# Shaping an antibody against a YdhG-like protein

The target is a YdhG-like domain-containing protein from Companilactobacillus mishanensis, or possibly one domain of it. The site spans several strands, their neighbouring loops and a helix near the N-terminus.

Target sequence: MNALQTYIKRFDDDKDKQLAIKMNDIISEVLPDAEVRISYDLVGYFQPKQICFFGIQSKHIGFYPTNKPIAEFADEIQSYLSGKTTLRFPKNEDKIPVDLIQRIAVYNLNN

The binder is an antibody Fv, starting as: VH: EVQLEESGPELVRPGTSVKISCKASGYTSDDDAMGWVKQRPGHGFEWIGDILPAIDRTTNNEKFRGKAILTADTSSSTAYMQLSSLTSEDSAVYFCARRNGVDYDKTYWGQGTSVTVSS VL: DIVLTQAAFSNPVTLGASASISCRSSKSLLDSNGRNELYWYLQKPGQSPQLLIYQASNRASGAPDRFSGSGSGTDFTLRISRVEAEDVGVYYCAQLLNDKVTFGGGTKLEIK

Predicted starting complex, target first:
């Protein structure tokens, strides 16, 4: 059983499971060789250093891109930014910023 | 090699707060986690929580929710733990431990901070 | 949620003999990538813990080569060949599955 399948077992709600599957599909599309682990109650992506993490929270989707891309993507992430480096997305598949997530993941892999 | 230096011993009164620091020196990684562990005399270890500054993430043992607040200052390579509403149950030695999520044998411990809550 | 069980004392050993310390977990410590997230520490009197074994069987940098770890899933063993006086202390297993930490109660090594 892979890390995503283990992670989604924590949810009773099928919507939460589907959001987690969607987030993994988005990130894994651009990080096909990353090791996926459950780390600090998040789904984390490592190749070999940490790249990014996500977690399905009660009221939002949490995306944890690290400090690395914050300045580079400042204008695009400002409306999602919570605290120093956390991005919060609505729990709605149609509102997940797929292109932004993927560009951040690739940026972190290459920098 | 990394060294972790914790702040000195604390003798404090019940009902007060204390803030313990843990400063790293030597080569460190930005993606390291800093954990905190409680050891009472003659007892084992209780994990309090971890802070992972690179992703702005804290995870806590539920037993210490509301008791311990973890913070970090990455510019000074220092992690902090604040203990509030102190009682005699909080008298212990508190260790910080730094670990890396990729290099698993790179685990470092501070020397321990003794906190004594006296009436 | 995960409970680690250790006996409080090892069987007393003569200097130069071998010792074994067991740790049993209430749940499997095998993660989704095939690693056992079980760690062994030694705490000598008055000192901070020292990592000996990571991920069940890998010897940490700085740990003497007479220390070895084995086991998988729920049952784990630390072995010490040719016990020396400096090995006296309390040995703790710890689990870090999904970066959540639980410690065993510790096993005190006794030399007769």
């Amino acid at each position: 059983m892979n890390a995503l399948q283990t992670y989604i077992k924590r949810f009773d709600d099928d919507k939460d499971k589907q959001l987690a599957i969607k987030m993994n599909d988005i990130i894994s599309e651009v990080l096909p060789d990353a090791e996926v682990r459950i780390s600090y109650d998040l789904v984390g992506y490592f190749q070999p250093k940490q790249i990014c993490f996500f977690g399905i929270q009660s009221k939002h989707i949490g995306f944890y891109p690290t400090n690395k891309p914050i300045a580079e993507f400042a204008d695009e992430i400002q409306s999602y930014l919570s605290g120093k480096t956390t991005l919060r997305f609505p729990k709605n598949e149609d509102k997940i910023p797929v292109d932004l997530i993927q560009r951040i993941a690739v940026y972190n892999l290459n920098n | 090699e990394v060294q972790l230096e914790e702040s000195g011993p604390e003798l404090v009164r019940p009902g007060t707060s204390v803030k313990i620091s843990c400063k790293a020196s030597g080569y460190t990684s930005d993606d390291d986690a800093m954990g905190w562990v409680k050891q009472r005399p003659g007892h084992g270890f209780e994990w309090i929580g971890d802070i992972l500054p690179a992703i702005d993430r804290t995870t806590n043992n539920e037993k210490f929710r509301g008791k311990a607040i973890l913070t970090a200052d990455t510019s000074s390579s220092t992690a902090y733990m604040q203990l509030s509403s102190l009682t005699s149950e909080d008298s212990a030695v508190y260790f910080c431990a730094r670990r890396n999520g990729v290099d698993y044998d790179k685990t470092y411990w501070g020397q321990g901070t003794s906190v004594t809550v006296s009436s | 949620d995960i409970v680690l069980t250790q006996a409080a004392f090892s069987n007393p050993v003569t200097l130069g003999a071998s010792a074994s310390i067991s740790c049993r977990s209430s749940k499997s410590l095998l993660d989704s990538n095939g690693r056992n997230e079980l760690y062994w520490y030694l705490q000598k009197p008055g000192q901070s813990p020292q990592l000996l074994i990571y991920q069940a069987s890998n010897r940490a940098s700085g740990a003497p080569d007479r220390f070895s770890g084995s086991g998988s899933g729920t049952d784990f063993t630390l072995r010490i060949s040719r016990v020396e006086a400096e090995d006296v202390g309390v040995y703790y297993c710890a689990q870090l599955l999904n970066d959540k930490v639980t410690f065993g109660g510790g096993t005190k090594l006794e030399i007769k």

Every structure and outcome here comes from computational prediction, and no binding was measured. Numbering is sequential along each chain. Binder residues carry VH or VL, and all others belong to the target. Each round mutates the reference, the best design so far.

## VH aspartate 31 to glycine, VL arginine 35 to aspartate

VH Asp31 rests against Gln50, while VL Arg35 forms a salt bridge with Glu35 and lies near Arg37. Does this variant gain or lose affinity?

It loses a great deal of predicted affinity. The glycine only grazes Gln50, and the new aspartate faces Glu35 with a like charge. Repulsion is a plausible cause, though either mutation could contribute.

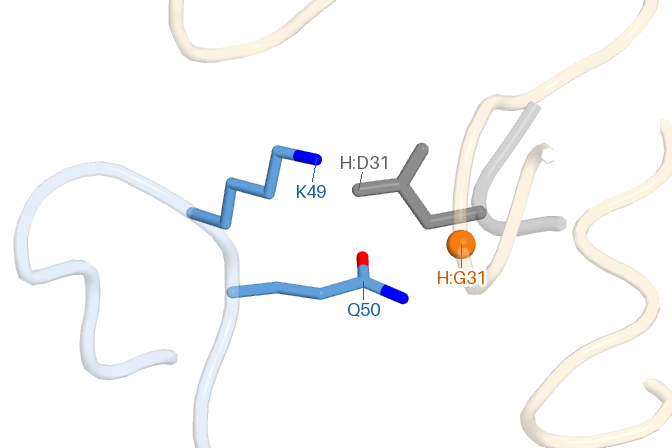
VH aspartate 31 to glycine near Lys49 and Gln50, with the old side chain gray, the new one orange and target residues blue. Each close-up shows one of several predicted models, with close polar atoms joined by dashes; only those that persist from model to model count as bonds in the text.

## VH leucine 52 to phenylalanine

VH Leu52, in CDR-H2, packs against Tyr40. Is phenylalanine likely to harm binding?

Yes, the prediction is that it does. The ring also reaches Gln50 and Phe53, but the backbone hydrogen bond between VH Ala54 and Asn67 disappears. The extra bulk may displace the loop.

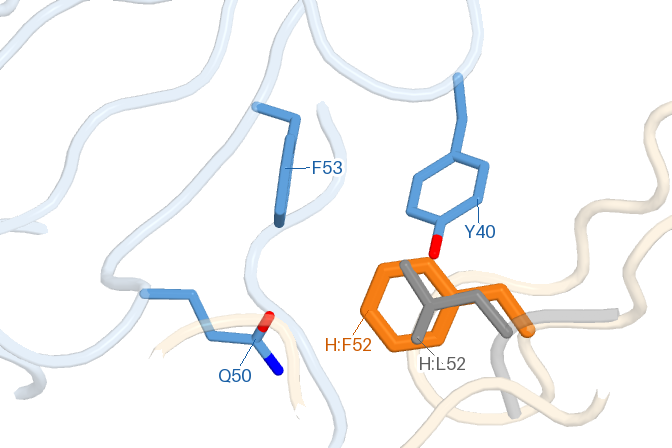
VH leucine 52 to phenylalanine, with Tyr40, Gln50 and Phe53.

## VH aspartate 31 to lysine, VL asparagine 98 to isoleucine

These residues touch Gln50 and Ile38, respectively. A colleague expects the variant to bind more poorly. Do the predictions agree?

Yes, by a wide margin. The lysine hydrogen-bonds with Gln50, but the isoleucine finds no steady partner, and bonds to Val36, Arg37 and Lys84 vanish elsewhere. Those losses may outweigh the gain.

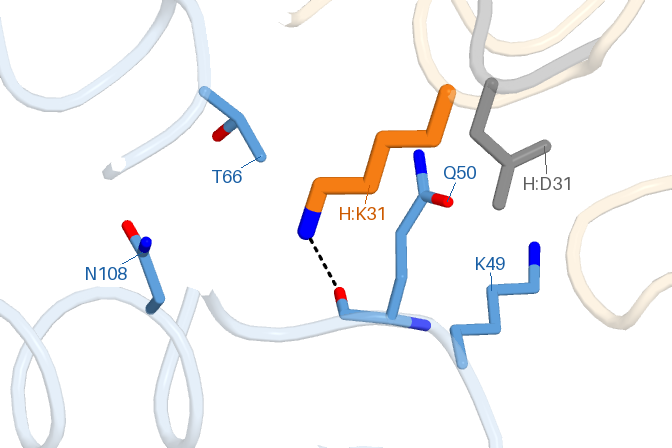
VH aspartate 31 to lysine, with Lys49, Gln50 and Thr66.

## VH leucine 52 to lysine, VL aspartate 99 to glycine

Both original residues pack against Tyr40, and VL Asp99 also hydrogen-bonds to Ser39. Does the pair sacrifice binding strength?

Yes, predicted strength falls steeply. The lysine bonds to Gln50 but places a charge beside Tyr40 and Phe53, probably a costly setting. The glycine loses hold of the target, and the salt bridge from VL Lys100 to Asp41 breaks.

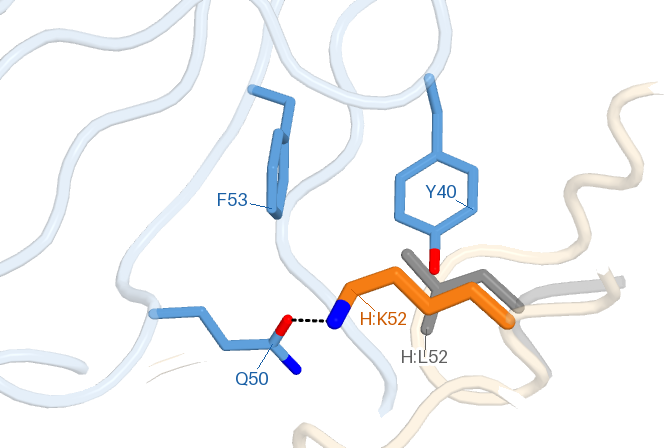
VH leucine 52 to lysine, with Tyr40, Gln50 and Phe53.

## VL aspartate 99 to glycine

Now the CDR-L3 residue that meets Ser39 and Tyr40 changes alone. Is that bad news for binding?

Yes, predicted binding weakens, though less than with the pair. Glycine has no side chain to offer Ser39, and the Asp41 salt bridge breaks again. The comparison suggests that VH Lys52 adds damage of its own.

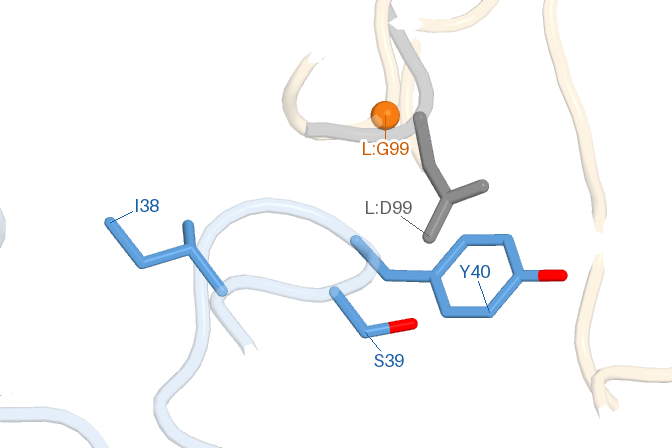
VL aspartate 99 to glycine, with Ile38, Ser39 and Tyr40.

## VH aspartate 56 to phenylalanine

VH Asp56 hydrogen-bonds to the backbone of Lys84. Weaker or stronger with phenylalanine?

Weaker, as modelled. The ring lies against Lys84 and Thr85 but cannot keep that bond, and the backbone link to Asn67 also goes. Packing seems a poor substitute here.

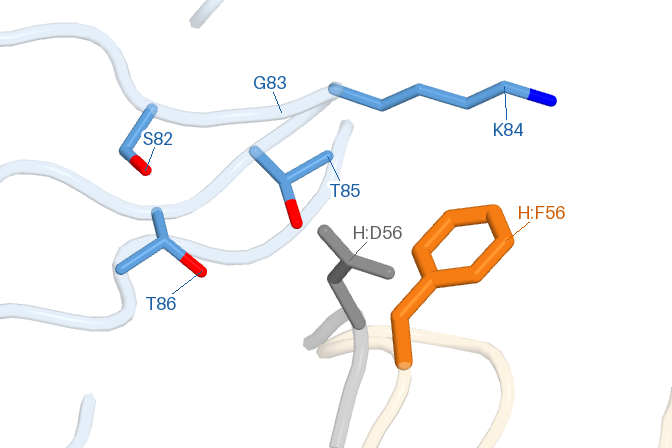
VH aspartate 56 to phenylalanine, with Lys84, Thr85 and Thr86.

## VH threonine 59 to tryptophan

VH Thr59 sits against Tyr40. Does the tryptophan variant gain or lose affinity?

It gains predicted affinity and becomes the reference. The indole covers both Tyr40 and Asp41, while VH Asp50 and VL Asp99 form new hydrogen bonds to Tyr40. Enclosing this target loop more fully probably helps.

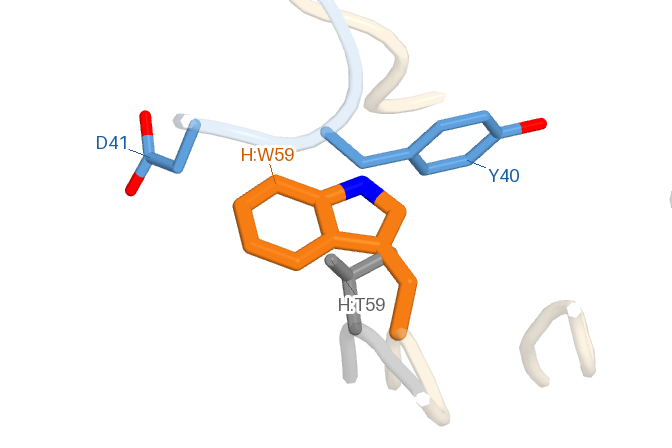
VH threonine 59 to tryptophan, with Tyr40 and Asp41.

## VH leucine 52 to tryptophan

VH Leu52 still packs against Tyr40. Is tryptophan here likely to be harmful?

Yes, it is predicted to be. It extends to Gln50 and Phe53, but VH Arg57 and VL Asp99 lose their bonds to the Tyr40 backbone. As with phenylalanine, a ring may crowd the neighbours.

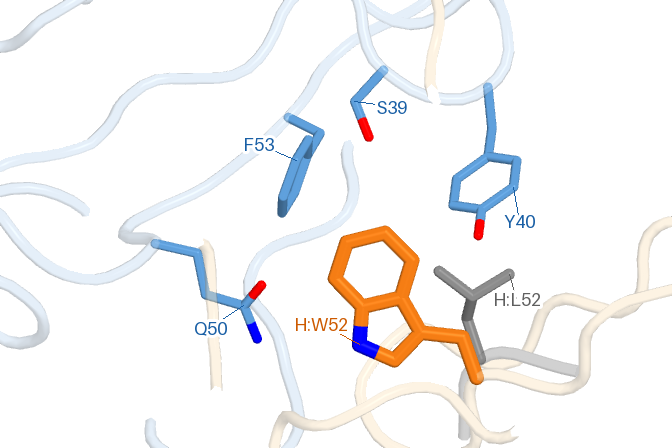
VH leucine 52 to tryptophan, with Tyr40, Gln50 and Phe53.

## VL aspartate 99 to tyrosine

VL Asp99 now packs on Tyr40 and bonds to its backbone. Is a colleague right to expect poorer binding with tyrosine?

Yes, the prediction agrees. Tyrosine leans on Ser39 and Tyr40 without the hydrogen bond. Taken with glycine, this suggests that the position needs a compact polar group.

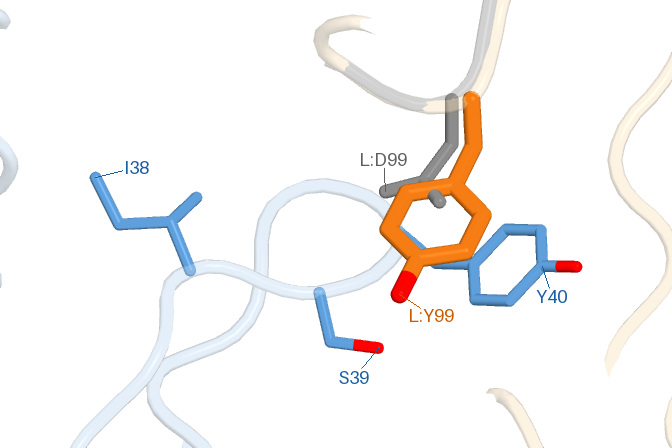
VL aspartate 99 to tyrosine, with Ile38, Ser39 and Tyr40.

## VL arginine 35 to leucine

This CDR-L1 arginine pairs with Glu35 but sits near the like-charged Arg37. Does leucine sacrifice strength?

Yes, computed strength drops. Leucine makes no lasting contact, and VL Asn33 loses its bond to Val36. The salt bridge appears worth more than relief from Arg37, consistent with the earlier aspartate variant.

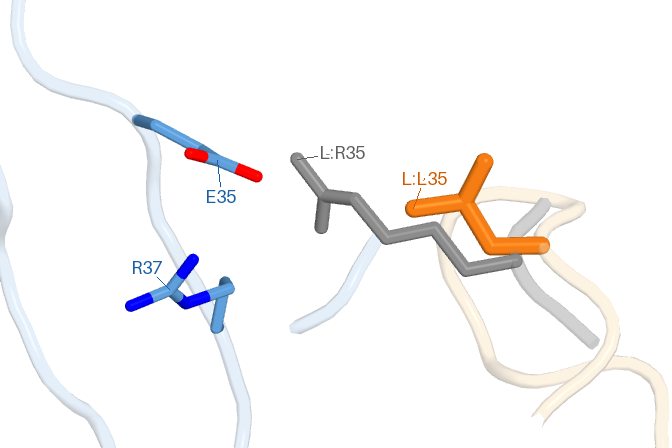
VL arginine 35 to leucine, with Glu35 and Arg37.

## VH aspartate 30 to asparagine, VH leucine 52 to phenylalanine

VH Asp30 just brushes Asn67, and VH Leu52 contacts Tyr40. Is this pair bad news?

It is neither good nor bad in the prediction, so the reference stays. Phenylalanine again reaches Gln50 and Phe53, and the backbone link to Asn67 again breaks. The asparagine's new bond to Asn67 may compensate, although the reference has also changed since phenylalanine was tried alone.

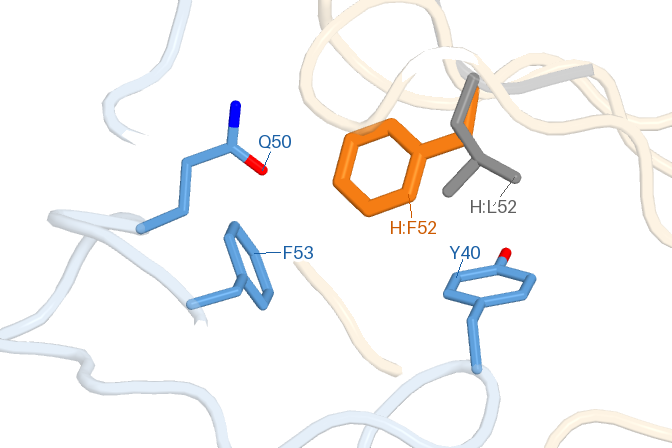
VH leucine 52 to phenylalanine, with Tyr40, Gln50 and Phe53.

## VH alanine 54 to valine, VH glycine 101 to serine, VL serine 32 to proline, VL asparagine 33 to serine

The backbone of VH Ala54 bonds to Asn67 and Thr85, and that of VH Gly101 to Arg37. VL Ser32 touches Thr6, and VL Asn33 bonds to Glu35 and Val36. Weaker or stronger after these mutations?

Weaker, by prediction. Valine meets Thr66, proline sits against Asn2 and Ala3, and the Arg37 bond survives. Bonds to Val36 and Thr85 are lost and VL Asp31 nears Glu35, which may explain the decline without singling out one mutation.

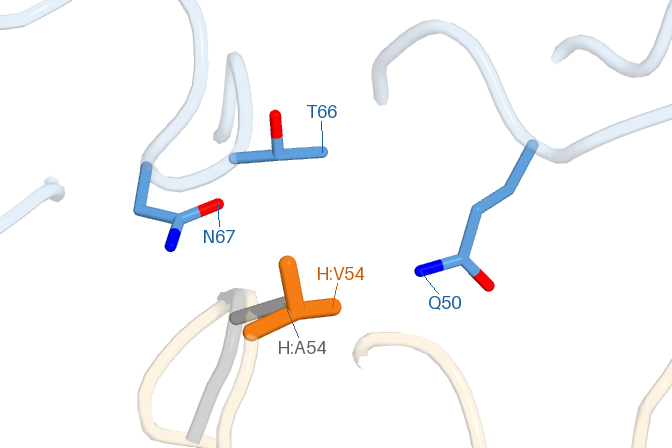
VH alanine 54 to valine, with Gln50, Thr66 and Asn67.

## VH alanine 54 to lysine, VH isoleucine 55 to valine, VH aspartate 56 to threonine, VH arginine 57 to glutamate

In order, these residues engage Asn67 and Thr85, Phe53 and Tyr64, Lys84, and Tyr40 and Leu42. Does the variant gain or lose affinity?

It loses predicted affinity. Bonds form to Gln50, Thr85 and Thr86, and valine keeps the aromatic contacts, but glutamate abandons Tyr40 and Leu42. A looser hold on the Tyr40 loop is one possible cause.

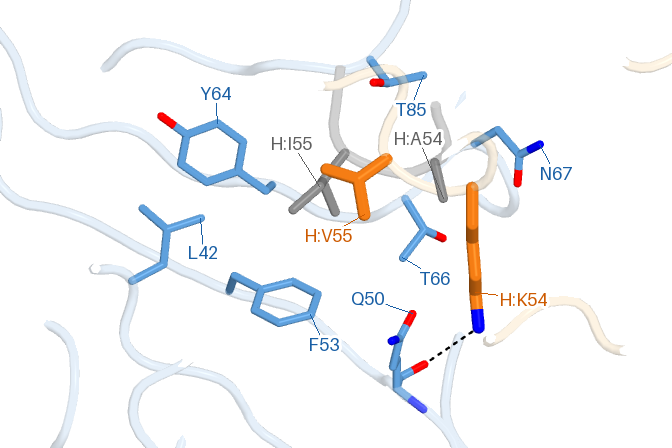
VH isoleucine 55 to valine and VH alanine 54 to lysine, with Gln50, Phe53, Tyr64 and Thr66.

## VH aspartate 50 to methionine, VH glycine 101 to leucine

VH Asp50 packs against and bonds to Tyr40, while the VH Gly101 backbone bonds to Arg37. Is the pair likely to be harmful?

No, it is predicted to help, and both mutations enter the reference. Methionine keeps the packing, VH Trp47 now bonds to Tyr40, and leucine preserves the Arg37 link. Removing a charge beside the tyrosine may be favorable, but neither mutation is tested alone.

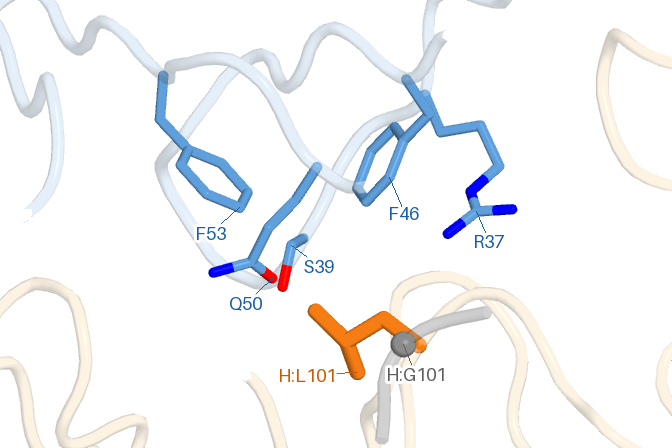
VH glycine 101 to leucine, with Arg37, Phe46 and Phe53.

## VH alanine 54 to threonine

VH Ala54 now touches Thr66 and pairs with the Asn67 backbone. A colleague suspects that threonine binds more poorly. Is that so?

No, predicted binding is comparable, and the reference stands. Threonine keeps those contacts and bonds to Gln50, while packing elsewhere rearranges. An added hydrogen bond need not pay, since it may only replace one to water.

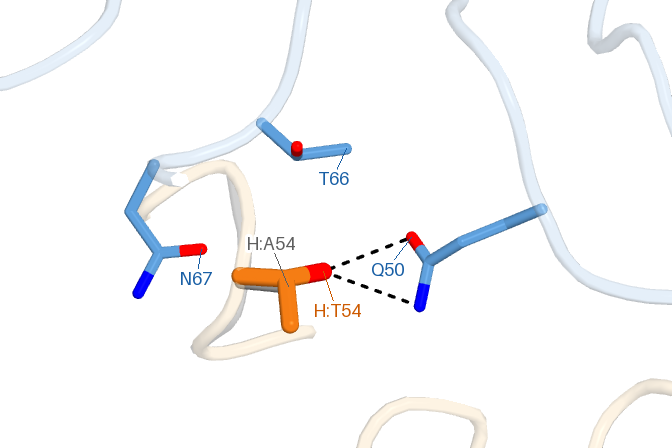
VH alanine 54 to threonine, with Gln50, Thr66 and Asn67.

## VH tryptophan 59 to phenylalanine, VH leucine 101 to tryptophan, VH tyrosine 104 to glutamate, VL lysine 100 to leucine

VH Trp59 contacts Tyr40, Asp41 and Leu42. VH Leu101 and VH Tyr104 bond to Arg37, and VL Lys100 rests on Tyr40. Do these mutations sacrifice strength?

Yes, the predicted loss is large. Glutamate makes a salt bridge with Arg37, but the new tryptophan packs against Tyr40 and Phe46 without the backbone bond. Phenylalanine retains only Tyr40, which the new leucine scarcely reaches. Bulk in CDR-H3 may disturb the fit, though the effects cannot be separated.

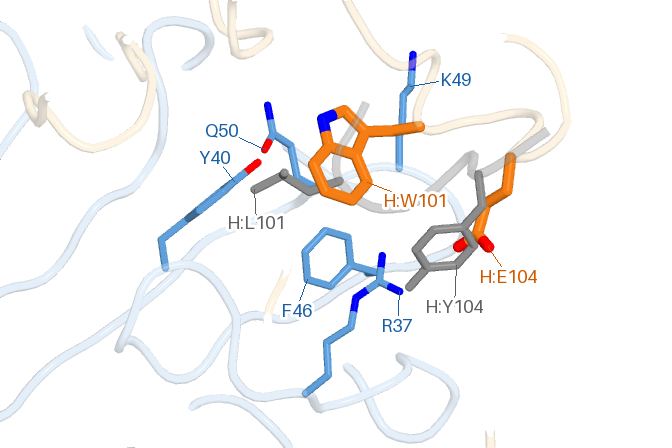
VH leucine 101 to tryptophan and VH tyrosine 104 to glutamate near Arg37, Tyr40 and Phe46, with the old binder laid onto the new pose.

## VH isoleucine 51 to phenylalanine, VH alanine 54 to threonine, VH tryptophan 59 to serine, VL aspartate 99 to asparagine

VH Ile51 has no steady target contact, VH Ala54 meets Thr66 and Asn67, and VH Trp59 spans Tyr40 to Leu42. VL Asp99 bonds to Ser39 and Tyr40. Is this combination bad news?

No, the prediction is good news, and all the mutations are kept. Threonine engages Gln50, asparagine retains Ser39, serine still touches Tyr40, and phenylalanine only skims it. Threonine alone was neutral, so the others probably contribute. Removing a negative charge near Asp41 might help, but the contacts do not clearly explain the gain.

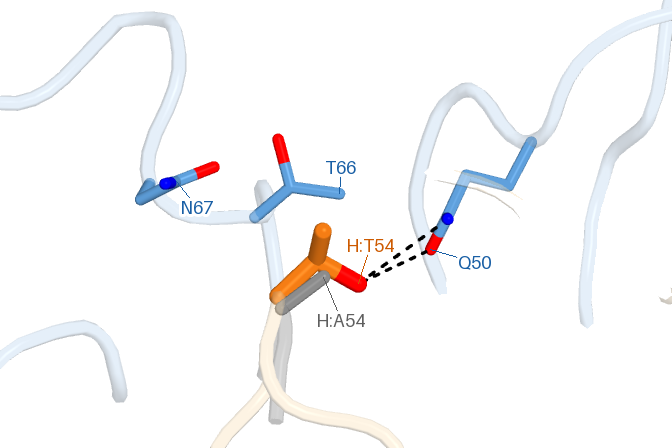
VH alanine 54 to threonine, with Gln50, Thr66 and Asn67.

## What this target wants

The last variant is the best overall, with a confidently modelled interface and far better predicted binding than the start. It carries VH Met50, VH Phe51, VH Thr54, VH Ser59, VH Leu101 and VL Asn99.

Final sequence: VH: EVQLEESGPELVRPGTSVKISCKASGYTSDDDAMGWVKQRPGHGFEWIGMFLPTIDRTSNNEKFRGKAILTADTSSSTAYMQLSSLTSEDSAVYFCARRNLVDYDKTYWGQGTSVTVSS VL: DIVLTQAAFSNPVTLGASASISCRSSKSLLDSNGRNELYWYLQKPGQSPQLLIYQASNRASGAPDRFSGSGSGTDFTLRISRVEAEDVGVYYCAQLLNNKVTFGGGTKLEIK

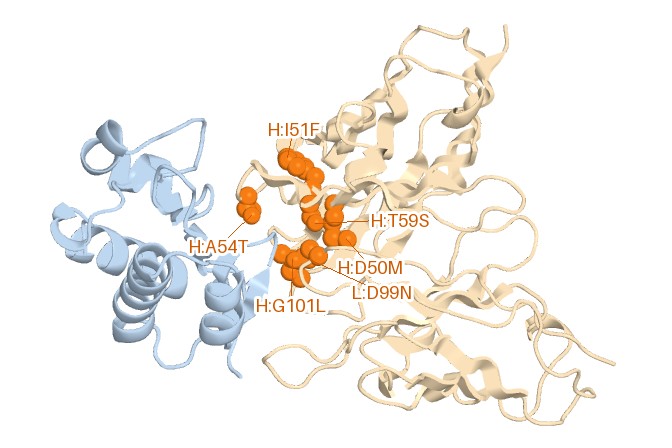
The final complex, with the target pale blue, the binder pale orange and side chains that differ from the start as orange spheres.

The predictions favor surrounding Tyr40 while preserving hydrogen bonds to its loop. That means leucine at VH 52, arginine at VH 57 and a compact polar residue at VL 99 for Ser39. VH 59 is more flexible: tryptophan helps alone, yet serine serves in the best combination.

Around that centre, the favored design has a positive charge at VL 35 for Glu35 and at VL 100 for Asp41, and an aliphatic side chain at VH 55 against Phe53 and Tyr64. Alanine or threonine at VH 54 keeps the backbone bond to Asn67, and methionine at VH 50 works together with leucine at VH 101, whose backbone holds Arg37.

The predictions disfavor rings or lysine at VH 52, phenylalanine at VH 56, glycine or tyrosine at VL 99, and losing the charge that faces Glu35. Added bulk tends to disappoint when it costs an existing hydrogen bond.